Researcher: The site on protein translation factor SUI1 homolog mixes positive charges, exposed aromatic rings and a glycine-rich stretch. How does a 93-residue minibinder satisfy all three?

Target: MADICTICGLPRDICTCGAMSKEEQKIIIYTQIGRFKKKITIISGLDPKQVDLRDLQKTLKMRLACGGTVKKDEIWLQGEHKEKVRHILVEEGFKKESIEVR

Starting binder: DDEFDDFLELLKEYLDSYDKNNDRDADRALERLARQLEKLGFSPRFVANFVTAAVSLLTGGDDEEFVEVLREFPDREQRFRIMDVLFDFLIDD

Here is the predicted structure of the unmutated complex.
């Protein structure tokens, strides 16, 4: 009995869809306290080979009207925006299940 | 344009003086910043409001007060450049 992957159409014994996507799609959104007790929202787990971080950062800054920068493959945003960032990422095409708000 | 760049440099100088706890240099930087804002066409009232909001932000005050002051800059790109200068200072540790 041939067991076929419903995503890529290959036999499951040679299919790599699960191994590649499950292990590498963990986007974490959390806050940190910066200087002067100011809140910083950080988006980590982004893969710069798959995501244009500069464009995503610009989109987030425009939508949130805040300062921000790209730092070590993370996006750092001024203020407390965890839930808003999650919604924006989903609108930009990120899978809801790959995003964890901490 | 050149006058806005000068303003940003003076803002960075103020932040640096504030970080070093040098009250005399910080006061001088604020005076130069105030003059530069006047050169950009802002009123003395706005200049006082900007300085007050900036100090409040650095002492733990509400960010929304400073955002309201930034609305007086008509160019969106200028507003983001100011926000980025402050953000870089807030995360520079």
């Amino acid at each position: 009995m041939a067991d076929i992957c419903t995503i890529c159409g290959l036999p499951r014994d040679i299919c790599t869809c699960g191994a590649m996507s499950k292990e590498e799609q963990k986007i974490i959104i959390y806050t940190q306290i910066g200087r002067f007790k100011k809140k910083i929202t950080i988006i980590s787990g982004l893969d710069p080979k798959q995501v244009d971080l500069r464009d995503l950062q610009k989109t987030l800054k425009m939508r949130l009207a805040c300062g921000g920068t790209v730092k070590k493959d993370e996006i750092w945003l001024q203020g407390e925006h965890k839930e808003k960032v999650r919604h924006i990422l989903v609108e930009e095409g990120f899978k809801k299940e790959s995003i964890e708000v901490r | 344009d050149d006058e806005f760049d000068d303003f940003l440099e003076l803002l960075k100088e103020y932040l640096d003086s504030y970080d070093k706890n040098n009250d005399r240099d910080a006061d001088r930087a604020l005076e130069r910043l105030a003059r530069q804002l006047e050169k950009l066409g802002f009123s003395p009232r706005f200049v006082a409001n900007f300085v007050t909001a900036a100090v409040s932000l650095l002492t733990g005050g509400d960010d929304e007060e400073f955002v309201e002051v930034l609305r007086e800059f008509p160019d969106r790109e200028q507003r983001f450049r100011i926000m980025d200068v402050l953000f870089d200072f807030l995360i520079d540790d």

Modeller: Its fifth helix lies across the site, with D84 pairing with target K61, while binder D19 and D63 pair with target R35 and K38. Every structure and change in binding here is computed rather than measured. Each design is compared with the parent sequence, the best so far.

Researcher: What do M83W and F87V do together?

Modeller: They bring a large predicted loss. In the fifth helix, M83 rests against target A65 and C66, and F87 spans target I40, G67 to T69 and W76 to Q78. The design has no reliable placement, so neither replacement can be singled out.

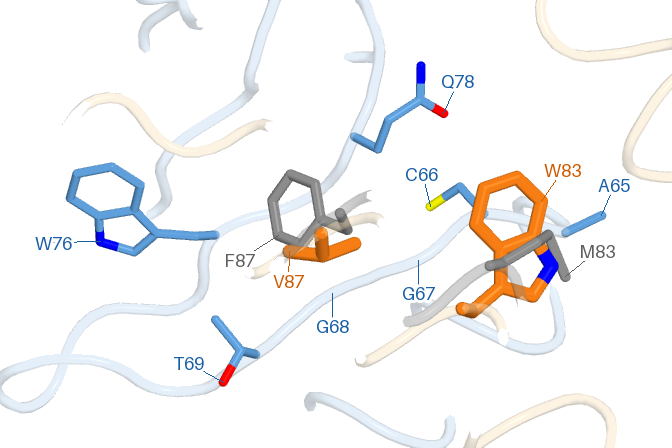
M83W and F87V near target A65, G67 and W76, with old side chains gray, new ones orange and target residues blue. Throughout, dashed lines are the polar contacts of just the one model drawn; the text counts only contacts that most of the models share.

Researcher: And D63L with F89E?

Modeller: Computed binding falls sharply. Leucine cannot reproduce D63's salt bridge to target K38 or hydrogen bond to Q78, and glutamate replaces a ring lying against target R35 and F36. Either could matter, but the pose is uncertain.

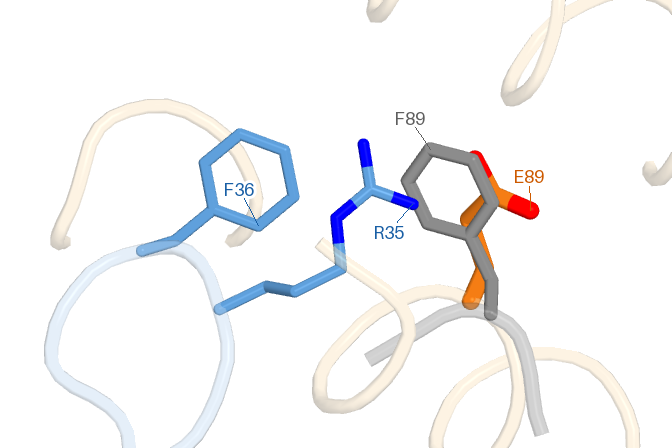
F89E, laid onto the parent's pose, beside target R35 and F36.

Researcher: What about D84E and F87P?

Modeller: The pair is strongly disfavored by the calculation, with no dependable pose. D84 bonds to target K61 and the G68 backbone. Glutamate may overreach those partners, and proline may distort the helix.

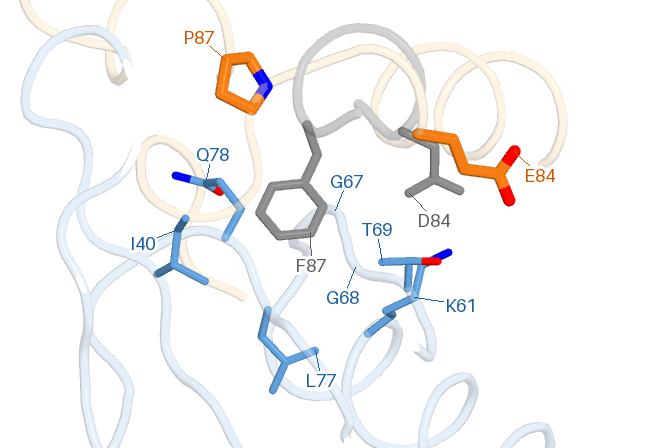
D84E and F87P, laid onto the parent's pose, near target K61 and G68.

Researcher: Suppose the replacements are F87D and F89I.

Modeller: Another large predicted loss. Both rings give up their places against the target, and aspartate might be costly to bury near target I40 and W76. That is inference, since the arrangement is unresolved.

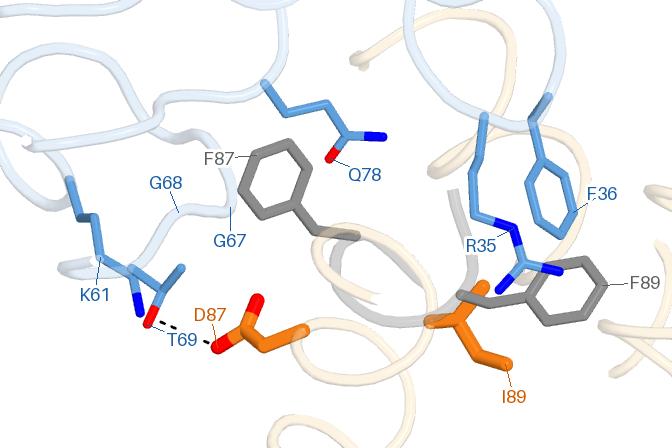
F87D and F89I near target R35, F36 and G67.

Researcher: How does R76L fare with M83W?

Modeller: Computed binding goes down. In the parent, R76 touches target M62. Tryptophan may be too bulky for M83's spot by target A65 and C66, but it again has a companion replacement and no trustworthy pose.

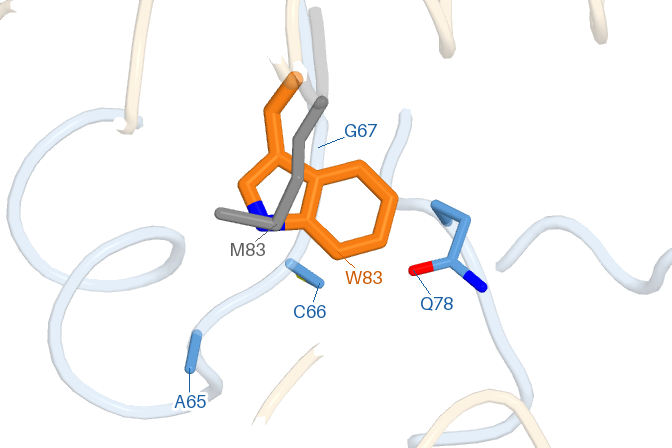
M83W beside target A65 and C66.

Researcher: And F80Y with F87A?

Modeller: That is a predicted loss. F80 covers target K61, M62 and A65, whereas tyrosine keeps only M62, which binder R76 stops touching. Alanine at 87 reaches only target G67. Packing thins at both positions, so their shares are unclear.

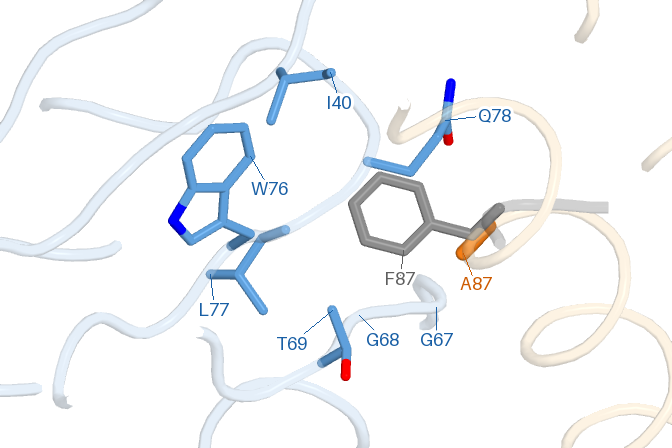
F87A near target I40, G67 and W76.

Researcher: What happens with D19E and G60M?

Modeller: The calculation disfavors them. In the first helix, glutamate keeps the salt bridge to target R35, while the loop methionine finds no lasting partner. Binder L57 and G61 lose contacts with target K38, and L58 with F36, suggesting a displaced loop region.

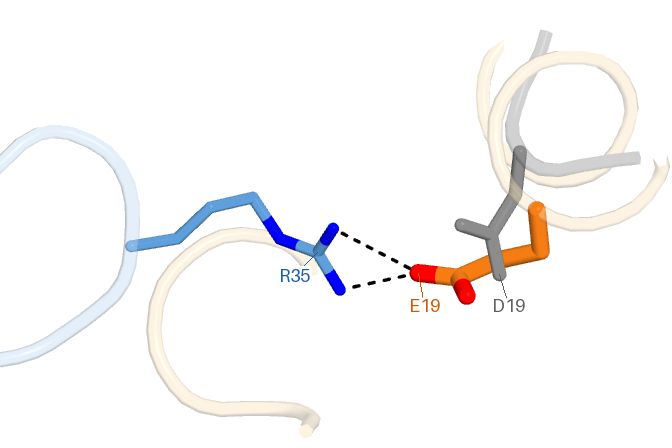
D19E beside target R35, with the old binder laid onto the new pose.

Researcher: What of F87L and I91V?

Modeller: Computed binding drops steeply. F87 and I91 both touch target I40 and W76. Shrinking both may leave that hydrophobic patch poorly covered, though no convincing pose emerges to show it.

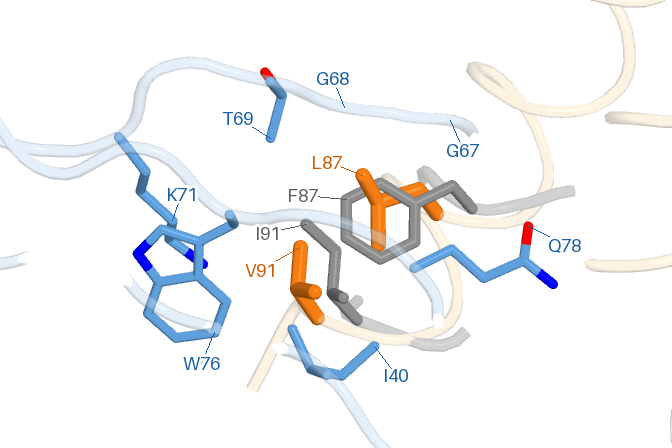
F87L and I91V near target I40 and W76.

Researcher: And V67T with D93N?

Modeller: They give a predicted gain and enter the parent sequence. Position 67, in the binder's fourth helix, makes no persistent target contact either way. The terminal asparagine newly touches target R35, but binder L57 and L58 lose packing against target K38 and F36. The contacts do not clearly explain the gain.

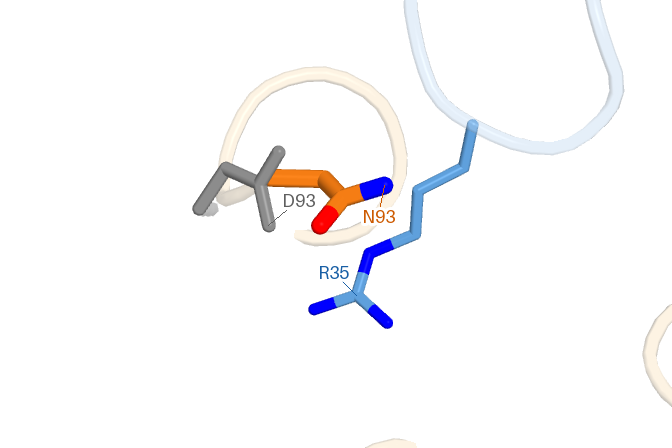
D93N beside target R35.

Researcher: What follows from Y18F and L57Y?

Modeller: Computed binding goes up, and both are kept. F18 touches target F36 as tyrosine did. In the third helix, L57 only grazes F36, but Y57 lies along target K38, bonds to it through the backbone and hydrogen-bonds to Q78. A ring with a polar tip plausibly suits that pair. Binder L58 and L90 also gain packing, though D92 loses a backbone bond to target R35.

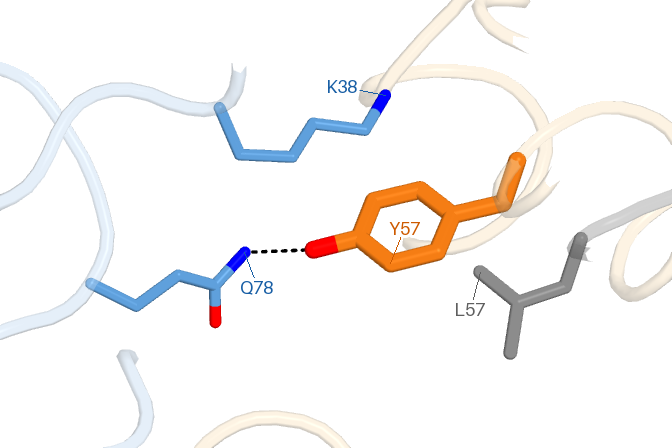
L57Y beside target K38 and Q78.

Researcher: How about G61I and M83A?

Modeller: The predicted loss is large. Isoleucine loses the loop glycine's backbone hydrogen bond to target K38, perhaps because it restricts the backbone. Alanine gives up methionine's contacts with target A65 and C66 and merely brushes G67. Either could be responsible.

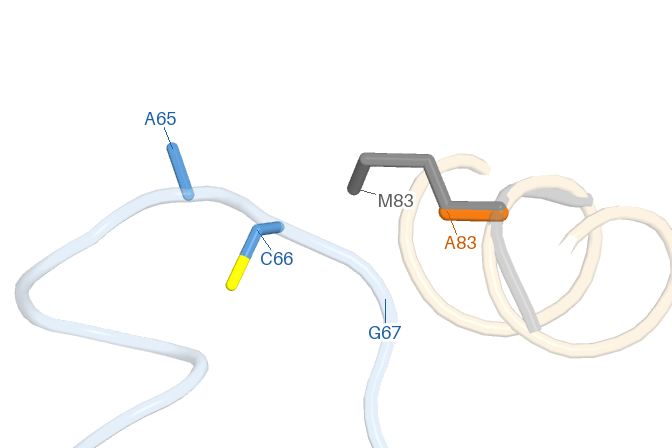
M83A near target A65, C66 and G67.

Researcher: And F18H with Y57K?

Modeller: These are disfavored by the calculation. Histidine loses contact with target F36. Lysine retains the backbone bond to target K38 but neither the packing nor the bond to Q78, and it brings positive charge to an already positive patch.

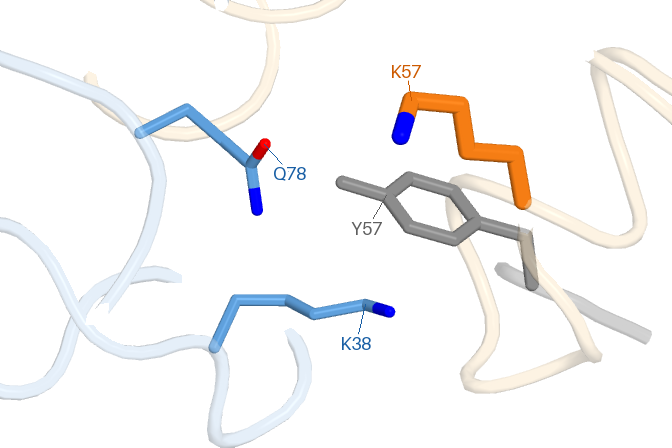
Y57K beside target K38 and Q78.

Researcher: What do Y57T and G60Y give?

Modeller: Computed binding goes far down. Threonine, probably too short, loses tyrosine's hold on target K38 and Q78, and the new loop tyrosine gains no stable contact. Binder M83 and L90 also shed packing, so the disturbance extends to the fifth helix.

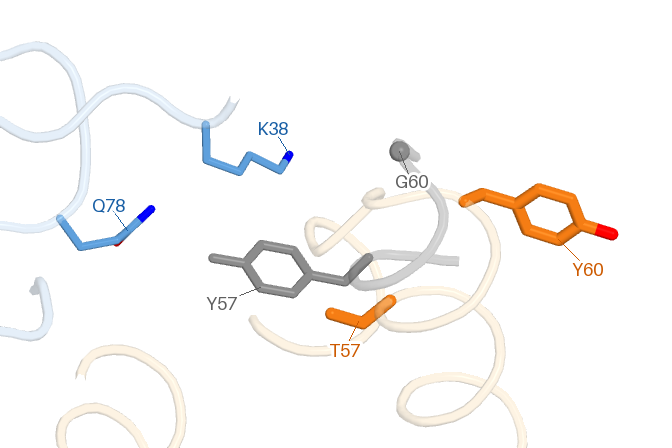
Y57T and G60Y near target K38 and Q78.

Researcher: What about F87A with L90I?

Modeller: This design is favored by the calculation and becomes the parent sequence. Alanine again touches only target G67, but I90 keeps the backbone bond to target R35 and newly reaches G34, I40 and Q78. Binder D92 gains a salt bridge to R35, while F89 loses its packing. Isoleucine seems to cover part of what the ring vacates, which could explain why F87A fares differently here than with F80Y.

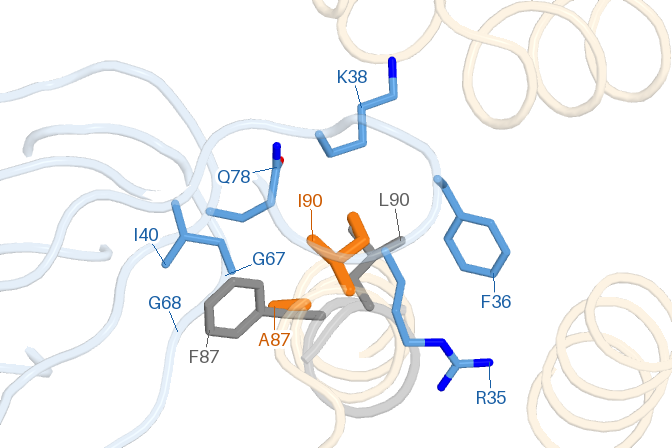
F87A and L90I near target I40, G67 and Q78.

Researcher: And F89Y with D92N?

Modeller: There is a predicted gain, so both carry forward. Y89 loses the backbone bond to target R35 and only skims R35 and F36. N92 trades the R35 salt bridge for a hydrogen bond to target K71. These contacts alone do not account for the improvement.

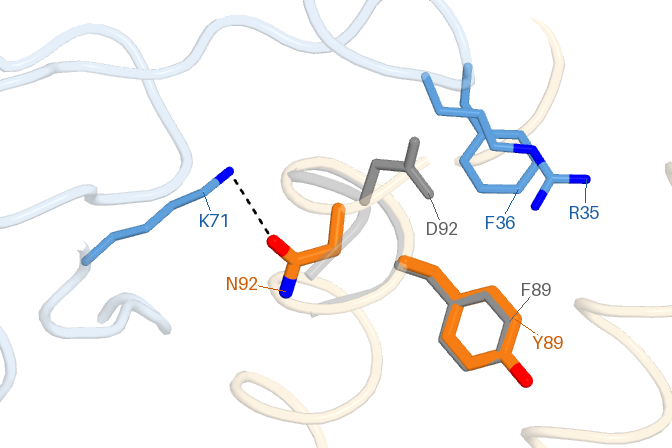
F89Y and D92N near target R35, F36 and K71.

Researcher: How do D63N and Y89M compare?

Modeller: They produce a large predicted loss. Asparagine loses D63's bonds to target K38 and Q78 despite its similar shape, suggesting that charge matters. M89 bonds to R35 through its backbone and touches F36, but binder L15 and F18 lose F36, so the blame may be shared.

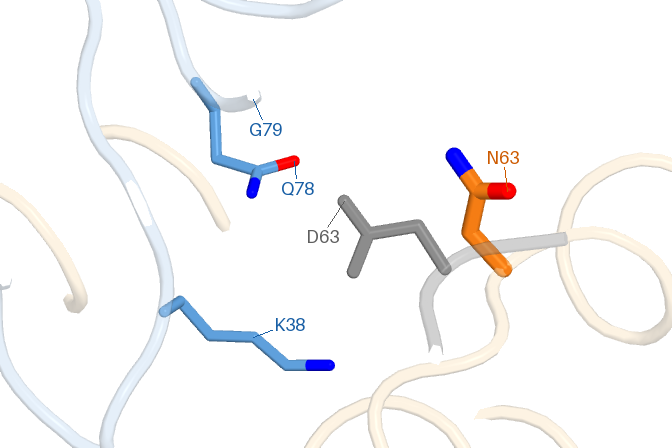
D63N near target K38 and Q78.

Researcher: And R79W with F80L?

Modeller: The calculation strongly disfavors them. Tryptophan reaches target A65, which R79 does not, but binder M83 loses that contact. Leucine makes only glancing contact where F80 covers target K61, M62 and A65. The new ring apparently does not compensate for the old one.

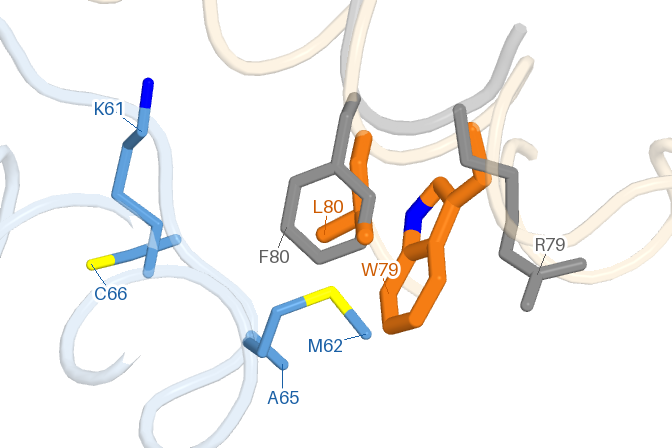
R79W and F80L near target K61, M62 and A65.

Researcher: Which design is best overall?

Modeller: The one carrying Y18F, L57Y, V67T, F87A, F89Y, L90I, D92N and D93N. Its predicted binding is far better than the start's, with a confidently modelled interface.

Final binder: DDEFDDFLELLKEYLDSFDKNNDRDADRALERLARQLEKLGFSPRFVANFVTAAVSYLTGGDDEEFTEVLREFPDREQRFRIMDVLADYIINN

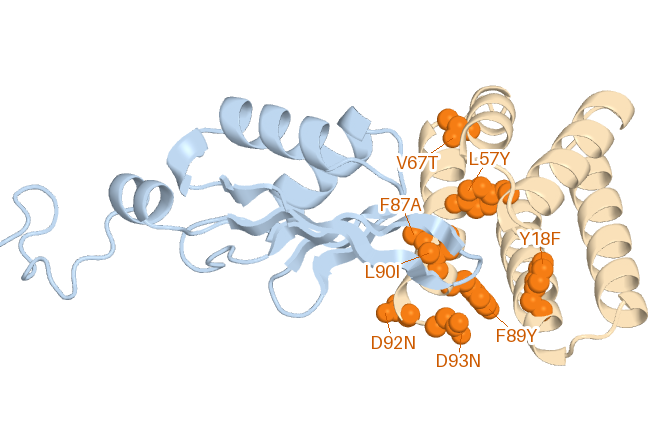
The final complex, with the target pale blue, the binder pale orange and side chains that differ from the start as orange spheres.

Researcher: What does this target want from a binder?

Modeller: The predictions favor acidic residues at binder positions 19, 63 and 84, facing target R35, K38 and K61. They favor hydrophobic cover for target F36 from L15, F18 and L58, and tyrosine at 57 against target K38 and Q78. Along the fifth helix, F80 and M83 cover the region around target A65, I90 and I91 share target I40, and N92 reaches K71. Alanine at 87 is favored in company with I90.

Designs that neutralize D63, enlarge loop glycines 60 or 61, or replace F80 or M83 are all disfavored. Because replacements come in pairs, those cautions apply most firmly to the combinations described.